# Antibody Fv variants against a gammaproteobacterial STAS/SEC14 domain-containing protein

Target (residues unprefixed): MQHGLNDVELQGNLFICRPKGAFNLEGVTEYETKFAHMAATLKGQVWGILNIYHDYETGGPDVQQRIWSQFNWSANHGCDFIGFVICNPLHEFAAKQTIKGIDIKQMKTFHDEPSAFAWIEQALQEANA

Starting Fv (heavy chain H:, light chain L:, each numbered sequentially): VH: QVQLQESGAEVMKPGASVKISCKATGYILAGNFTEWVKQRPGHGLEWIGEIFPQFSWIYYNEKFKGKATFTADTSSNTAYMQLSSLTSEDSAVYYCARKISRTLYWGQGTTLTVSS VL: DIELTQSPATLSVTPGDSVSLSCRASQSIRDKLHWYQQKSHESPRLLIKYVSTLMSGIPSRFSGSGSGTDFTLSINSVETEDFGMYFCQQSLQLPLTFGGGTKLEIK

Predicted structure:
């Protein structure tokens, strides 16, 4: 049985991810093939991921390890910028674990969506100019 | 300590198939890219493709589609490349590599000689 | 596919000389250019990532520069251990591609 839902949208070269609820392994793997195919359409471009954690309740250690691997894939496959919109200390911890040890060019956390979008849209525009 | 250990040198006849192994130590292969590269004198380095087992992601260079097949055994932390229908043009050194920060960290290479 | 053209094919130098190796891309690859050294009978070793970032343990006489389509690897005061092949590699898009190499050899 799947637990957790991640609403993933690609706008230009920016993935917007809105995970909701608490995840099990089935929930976190549901979208991986679709995500990889969507990222393949960005050949020759630098892209980014913005994670909006308003309704995110995380998952156990096996879920966290799987998410880490998803970001490791992204960092090696064109993703230079990762942003997190966080609402509480649990989100801050989850964001730190997600990218721990991944060599990403720039990562930032934010407390509101407008600031996060402004930053990452500008970063992507400059990286692809 | 991070290491990639490839299987030993192979001498094969035309028409045969060979399977080259790449054992990773010091990291979990399933959540990392493994790249395969061919090197022949006069032809430089040719990227064959890559596998990311956790995503079931496999990408082949068009030049090697039908020639190379990638698999991985996550329980033994080992990636494999099978080369089919061998010809003398397949004689080369074959490397596996881990991709970190879009760059390659190479195994020791496997020499394949195809002769009649 | 993105082609990388390295020149010259061979550089014959005396230890102590300073040299520059060229890598040209068929289209802009931004800063996604990396350099490898391969000594005889060895695997390639990463020297420089992202044009100019020197890897840990690589001597400071190595440096990289360039952007877009034109890139240079420089070796200030070549030492005997530096002789071998040098390859550039782009990582902007698949398939990953390599230059044809520059052989640095003793005069």
């Amino acid at each position: 049985m799947q637990h957790g839902l991640n609403d993933v949208e690609l706008q230009g070269n920016l993935f917007i991810c809105r995970p909701k609820g608490a995840f099990n392994l089935e929930g976190v793997t549901e979208y991986e093939t679709k995500f990889a195919h969507m990222a393949a359409t960005l050949k020759g471009q630098v892209w980014g991921i913005l994670n909006i954690y308003h309704d995110y309740e995380t998952g156990g250690p096996d879920v966290q390890q799987r998410i880490w691997s998803q970001f490791n894939w992204s960092a090696n496959h064109g993703c230079d910028f990762i942003g997190f919109v966080i609402c509480n200390p649990l989100h801050e911890f989850a964001a730190k674990q997600t990218i721990k040890g991944i060599d990403i060019k720039q990562m930032k956390t934010f407390h509101d969506e407008p600031s996060a979008f402004a930053w990452i849209e500008q970063a992507l525009q400059e990286a692809n100019a | 300590q991070v290491q990639l250990q490839e299987s030993g040198a192979e001498v094969m006849k035309p028409g045969a198939s060979v399977k080259i192994s790449c054992k990773a130590t010091g990291y979990i292969l399933a959540g990392n890219f493994t790249e395969w590269v061919k090197q022949r004198p006069g032809h430089g380095l040719e990227w064959i493709g890559e596998i990311f087992p956790q995503f079931s992601w496999i990408y082949y260079n068009e030049k090697f589609k039908g020639k190379a097949t990638f698999t991985a055994d996550t329980s033994s932390n080992t990636a494999y490349m099978q080369l089919s229908s061998l010809t003398s043009e397949d004689s080369a050194v074959y490397y596996c590599a881990r991709k970190i920060s879009r760059t390659l960290y190479w195994g020791q290479g496997t020499t394949l000689t195809v002769s009649s | 596919d993105i082609e990388l053209t390295q020149s010259p094919a061979t550089l014959s130098v005396t230890p102590g000389d300073s040299v520059s190796l060229s890598c040209r891309a068929s289209q802009s690859i931004r800063d996604k250019l990396h350099w490898y050294q391969q000594k005889s009978h060895e695997s390639p070793r990463l020297l420089i990532k992202y044009v100019s970032t020197l890897m840990s343990g690589i001597p400071s006489r190595f440096s990289g520069s360039g952007s877009g389509t034109d890139f240079t690897l420089s070796i200030n005061s070549v030492e005997t251990e530096d002789f071998g092949m040098y390859f550039c590699q782009q990582s902007l898009q698949l398939p990953l591609t390599f230059g044809g190499g520059t052989k640095l050899e003793i005069k």

All structures and binding effects described here are computed, not measured.

## H:p.Ile100Arg

This CDR-H3 edit is predicted to strengthen binding. H:Ile100 only grazes Asn76, whereas arginine hydrogen-bonds to the backbone of Gly101 in a target loop. Its long, polar side chain probably reaches a partner unavailable to isoleucine. H:Gln54 also gains a bond to Glu32, and the variant becomes the parent.

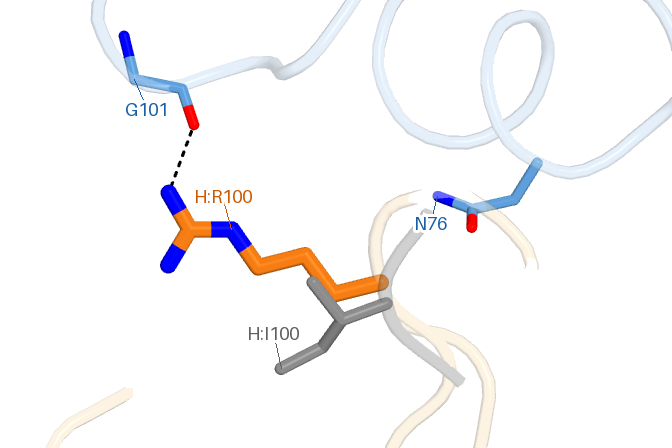
H:p.Ile100Arg beside Asn76 and Gly101, with the old side chain gray, the new one orange and target residues blue. Throughout, dashed lines are the polar contacts of just the one model drawn; the text follows the consensus of the predictions, so the two can differ.

## H:p.Asn32Ser + H:p.Phe33Leu

Predicted binding is reduced, and the parent stands. In CDR-H1, the shorter serine loses the hydrogen bond from H:Asn32 to Asn72. Leucine preserves packing on Trp73 and Asn76 and adds His77. The lost Asn72 bond is a plausible cause, although H:Gln54 also gives up bonds to Glu32 and Arg66.

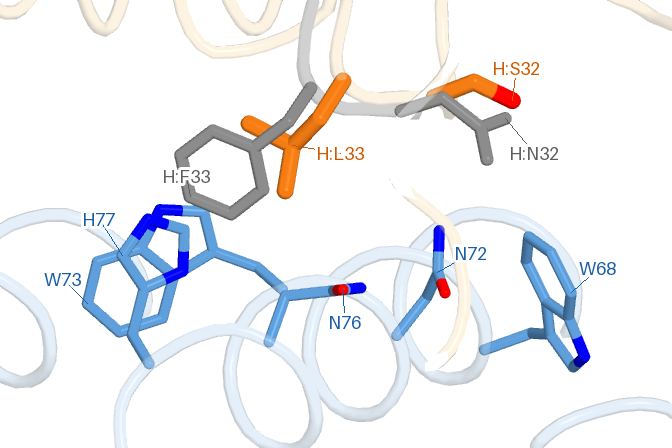
H:p.Asn32Ser and H:p.Phe33Leu near Asn72, Trp73, Asn76 and His77.

## H:p.Gly31Tyr

The edit is expected to reduce affinity and is discarded. Tyrosine keeps the backbone bond from H:Gly31 to Asn72 and adds packing against Gln65, Arg66, Trp68 and Ser69. However, H:Gln54 loses its hydrogen bonds to Arg66 and Ser69, suggesting that the ring crowds a helix surface already in use.

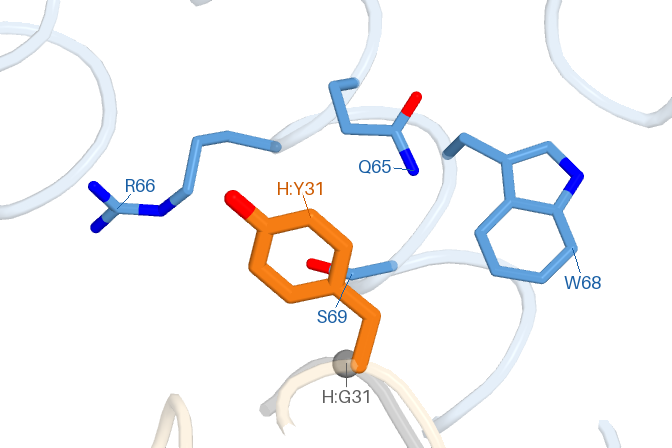
H:p.Gly31Tyr with Gln65, Arg66, Trp68 and Ser69.

## L:p.Asp31Ile + L:p.Leu92Pro

The predicted effect is negative, so neither edit is kept. Isoleucine cannot replace the salt bridge from L:Asp31 in CDR-L1 to Lys105 and finds no stable contact. In CDR-L3, proline abandons the packing of L:Leu92 on Gly44 and only brushes Asn76 and Gly78. Either loss could be responsible.

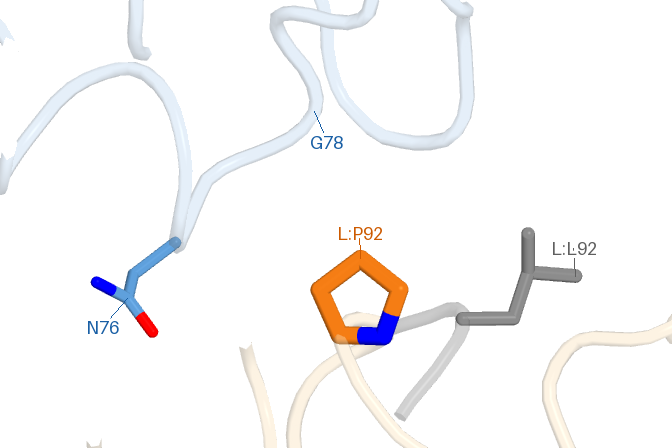
L:p.Leu92Pro near Asn76 and Gly78, with the old binder superposed on the new pose.

## H:p.Phe55Tyr + H:p.Ser101Arg

This pair is predicted to weaken binding and is dropped. In CDR-H2, tyrosine still lies against Glu32, Gln70 and Trp73 but loses Ala36, perhaps because its hydroxyl fits poorly there. Arginine replaces the hydrogen bond from H:Ser101 to Asp103 with a salt bridge and also packs on Ile104, yet these gains do not rescue the variant.

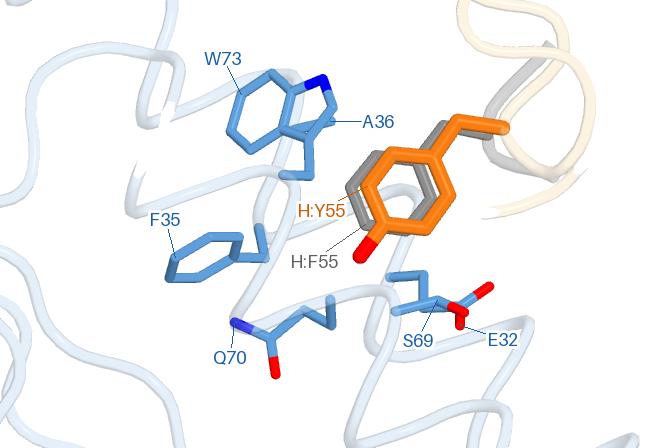
H:p.Phe55Tyr among Glu32, Ala36, Gln70 and Trp73.

## H:p.Phe33Leu + H:p.Arg100Lys + L:p.Leu94Ala

Predicted binding is essentially unchanged, and the parent is retained. H:Leu33 exchanges Trp73 for His77 while keeping Asn76, and H:Lys100 loses the Gly101 bond. L:Ala94 bonds through its backbone to Lys43, which leucine scarcely touches, and H:Glu50 gains a bond to His77. Gains and losses may cancel.

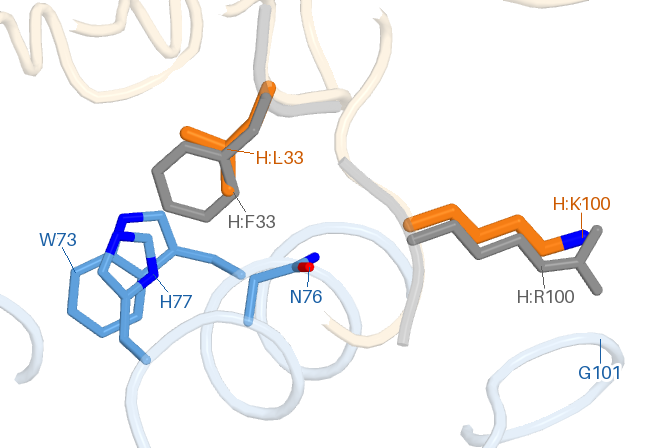
H:p.Phe33Leu and H:p.Arg100Lys with Trp73, Asn76, His77 and Gly101.

## H:p.Ser101Lys + L:p.Asp31Tyr

Predicted binding is sharply reduced, and both edits are discarded. H:Lys101 loses the serine's bonds to Asn76 and Asp103, and neighboring H:Arg102 loses its bond to Gly78. L:Tyr31 packs on Val46, Asp80, Lys105 and Ala127 and hydrogen-bonds to Asp80, but forfeits the Lys105 salt bridge. Broader packing apparently cannot replace these polar interactions.

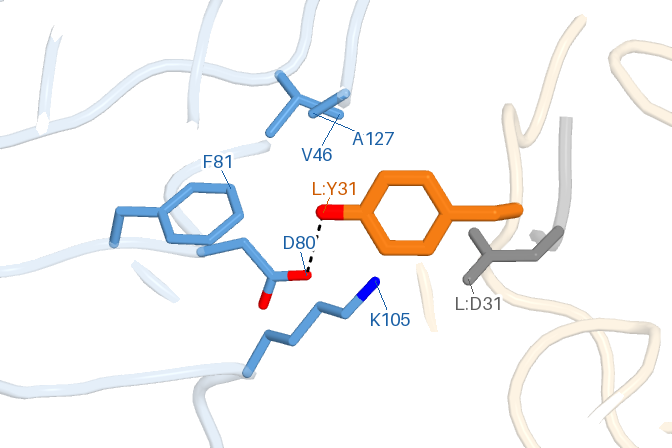
L:p.Asp31Tyr with Val46, Asp80, Lys105 and Ala127.

## H:p.Lys99Tyr + H:p.Arg102Gln

The predicted effect is strongly negative, and the parent stands. In the parent, both CDR-H3 residues bond to Asn76, while H:Arg102 also bonds to the Gly78 backbone and pairs with Asp80. Neutral glutamine cannot form that salt bridge, but the variant cannot be placed reliably on the target, so its contacts and the cause remain uncertain.

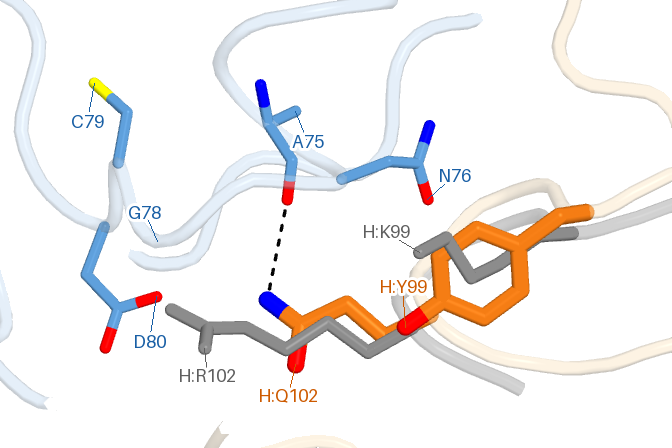
H:p.Lys99Tyr and H:p.Arg102Gln with Asn76, Gly78 and Asp80.

## H:p.Gly31Phe + H:p.Arg100Ile + L:p.Gln93Glu

The combination is expected to reduce affinity and is not adopted. Like tyrosine, H:Phe31 packs along Gln65, Arg66 and Ser69, while H:Gln54 loses a backbone bond to Arg66. Restoring H:Ile100 removes the Gly101 bond, undoing the earlier gain. L:Glu93 packs on Lys43 as glutamine does, without forming a salt bridge.

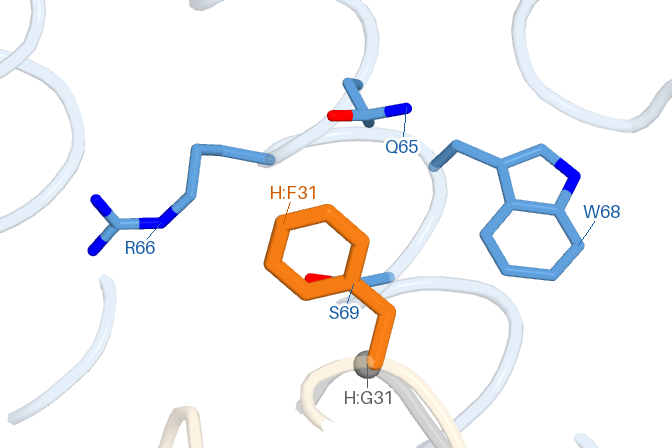
H:p.Gly31Phe with Gln65, Arg66, Trp68 and Ser69.

## H:p.Phe33Trp + H:p.Arg102Thr

These edits are predicted to weaken binding greatly and are rejected. Tryptophan adds an Asn72 bond and His77 packing, but short, neutral threonine loses the hold of H:Arg102 on Asn76, Gly78 and Asp80. The pose shifts, and H:Gly31 and H:Asn32 lose their bonds to Asn72. Both the added bulk and the missing arginine could contribute.

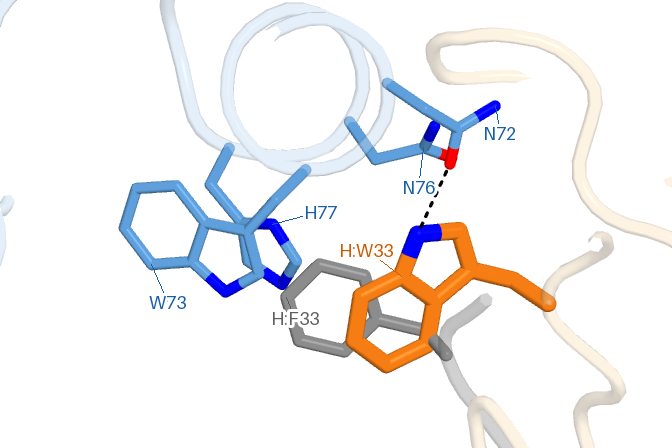
H:p.Phe33Trp with Asn72, Trp73, Asn76 and His77.

## H:p.Phe33Asn + H:p.Lys99Arg

Predicted binding is improved, and this variant becomes the parent. H:Asn33 replaces aromatic packing on Trp73 and Asn76 with a hydrogen bond to Asn76. H:Arg99 keeps the lysine's contacts with Asn76 and adds a bond from its own backbone. Polar partners appear to suit Asn76, although neither edit can be credited alone. H:Glu50 also bonds to His77, as it does in several discarded variants.

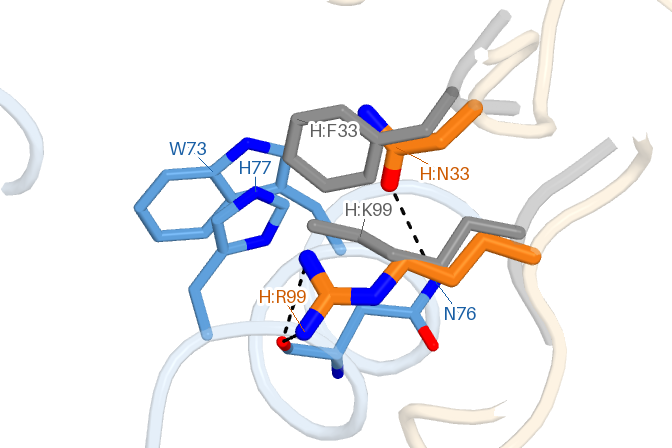
H:p.Phe33Asn and H:p.Lys99Arg with Trp73, Asn76 and His77.

## H:p.Asn33Asp

The predicted effect is about neutral, so asparagine stays. Similarly sized aspartate keeps the Asn76 bond and adds one to His77, while H:Phe55 loses packing on Arg66 and Ser69. The position seems to accept either small polar residue.

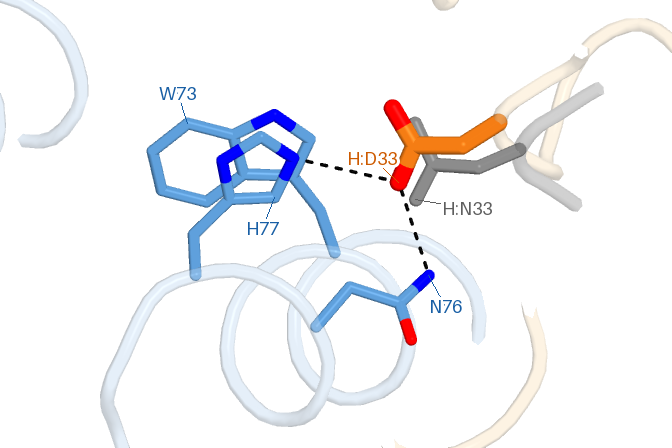
H:p.Asn33Asp with Trp73, Asn76 and His77.

## H:p.Gly31Tyr + H:p.Gln54His

Predicted binding is reduced, leaving the parent in place. H:Tyr31 packs on Gln65 and Ser69. In CDR-H2, H:His54 bonds to Arg66 but lacks the glutamine's bonds to Gln65 and Ser69. Tyrosine is the likelier liability, since it is also unfavorable alone.

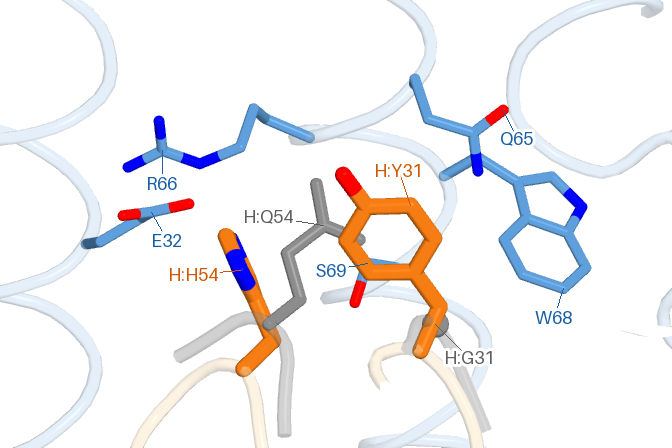
H:p.Gly31Tyr and H:p.Gln54His with Gln65, Arg66, Trp68 and Ser69.

## H:p.Gln54His + H:p.Trp57Ile + L:p.Leu33Asp

This set is expected to enhance affinity, and all three edits pass into the parent. With H:Gly31 present, H:His54 packs against and hydrogen-bonds to both Arg66 and Ser69. Isoleucine largely vacates the tryptophan's place on Ala36 and Trp73, and H:Phe55 gains packing on those residues and Phe35, possibly using the freed space. Neither L:Leu33 nor L:Asp33 makes a stable target contact, and the individual contributions are unresolved.

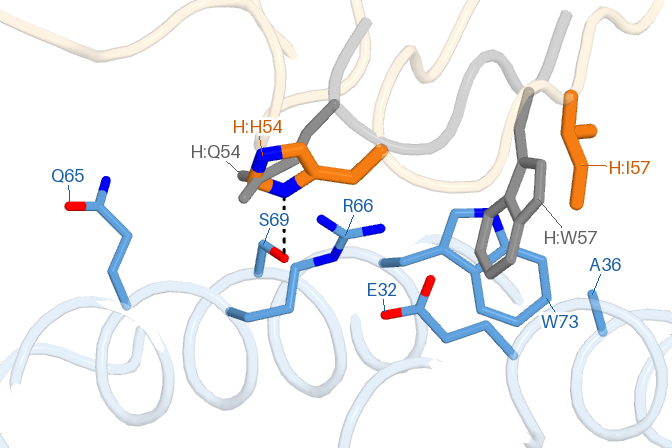
H:p.Gln54His and H:p.Trp57Ile with Ala36, Arg66, Ser69 and Trp73.

## H:p.Phe52Val + H:p.Arg100Lys + H:p.Arg102Ser

The predicted effect is negative, and the parent is retained. Valine is apparently too small to reproduce the packing of H:Phe52 on Ser69 and Trp73. H:Ser102 keeps the backbone bond to Asn76 and adds a bond to Ala75, but loses Gly78 and the Asp80 salt bridge. H:Arg100 has only marginal contact in this parent, and lysine changes little.

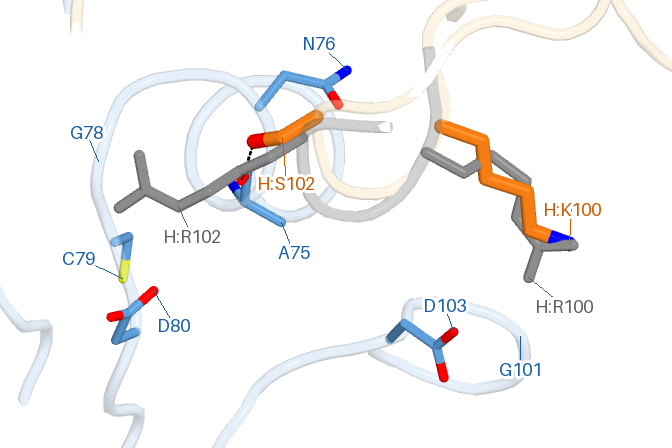
H:p.Arg100Lys and H:p.Arg102Ser with Ala75, Asn76, Gly78, Asp80 and Gly101.

## H:p.Phe52Arg + H:p.Ser101Asp

The pair is expected to reduce affinity markedly and is discarded. Arginine replaces the ring lying on Ser69 and Trp73, and aspartate introduces negative charge where serine sits against Asp103. Lost packing and repulsion are plausible, but no reliable complex is obtained to support either explanation.

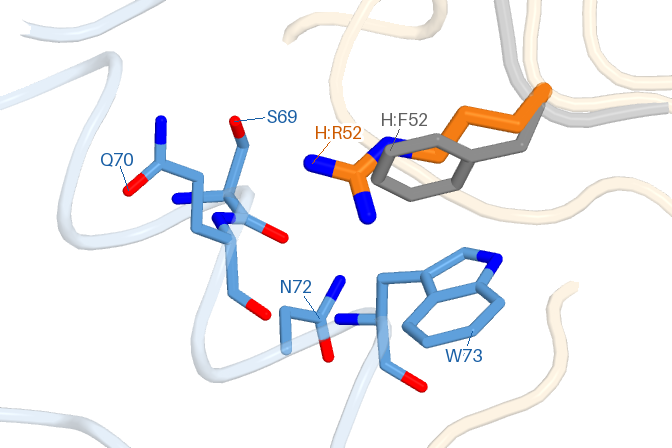
H:p.Phe52Arg near Ser69 and Trp73, with the variant superposed on the parent's pose.

## Final design and target preferences

The best design carries H:p.Phe33Asn + H:p.Gln54His + H:p.Trp57Ile + H:p.Lys99Arg + H:p.Ile100Arg + L:p.Leu33Asp. Its predicted binding is much improved over the start, and its interface is modeled with confidence.

Final sequence: VH: QVQLQESGAEVMKPGASVKISCKATGYILAGNNTEWVKQRPGHGLEWIGEIFPHFSIIYYNEKFKGKATFTADTSSNTAYMQLSSLTSEDSAVYYCARRRSRTLYWGQGTTLTVSS VL: DIELTQSPATLSVTPGDSVSLSCRASQSIRDKDHWYQQKSHESPRLLIKYVSTLMSGIPSRFSGSGSGTDFTLSINSVETEDFGMYFCQQSLQLPLTFGGGTKLEIK

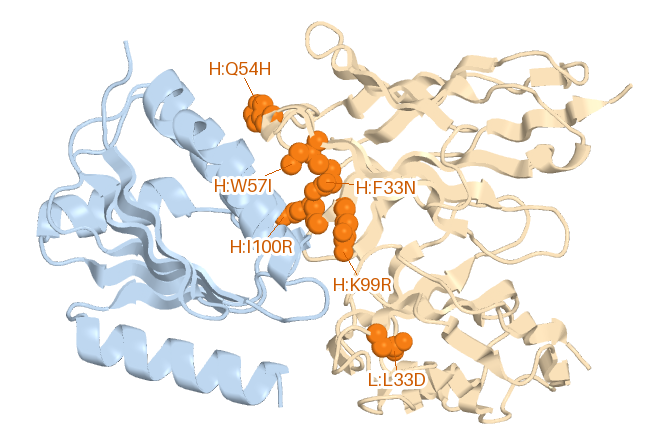
The final complex, with the target pale blue, the binder pale orange and side chains differing from the start as orange spheres.

The predictions favor a polar network around Asn76, supplied by H:Asn33 (or aspartate), H:Arg99 and the backbones of H:Ser101 and H:Arg102. Nearby, H:Gly31 and H:Asn32 hold Asn72, and H:Glu50 bonds to His77. Complementary charges are favored at Asp80, met by H:Arg102 and L:Lys32, and at Lys105, met by L:Asp31. H:Arg100 is preferred to isoleucine, although its Gly101 bond does not persist.

On the helices, the favored arrangement places H:Phe52 and H:Phe55 against Trp73 and its surroundings, with the smaller H:Ile57 alongside and H:His54 at Arg66 and Ser69. L:Leu92 and L:Gln93 cover Lys43 and Gly44.

The predictions argue against aromatic bulk at H:31, charged replacements for H:Ser101, and removal of H:Phe52, H:Arg102 or L:Asp31. Apart from H:p.Gly31Tyr, these warnings rest on combined edits. Added packing is generally unfavorable here when it comes at the expense of established hydrogen bonds or salt bridges.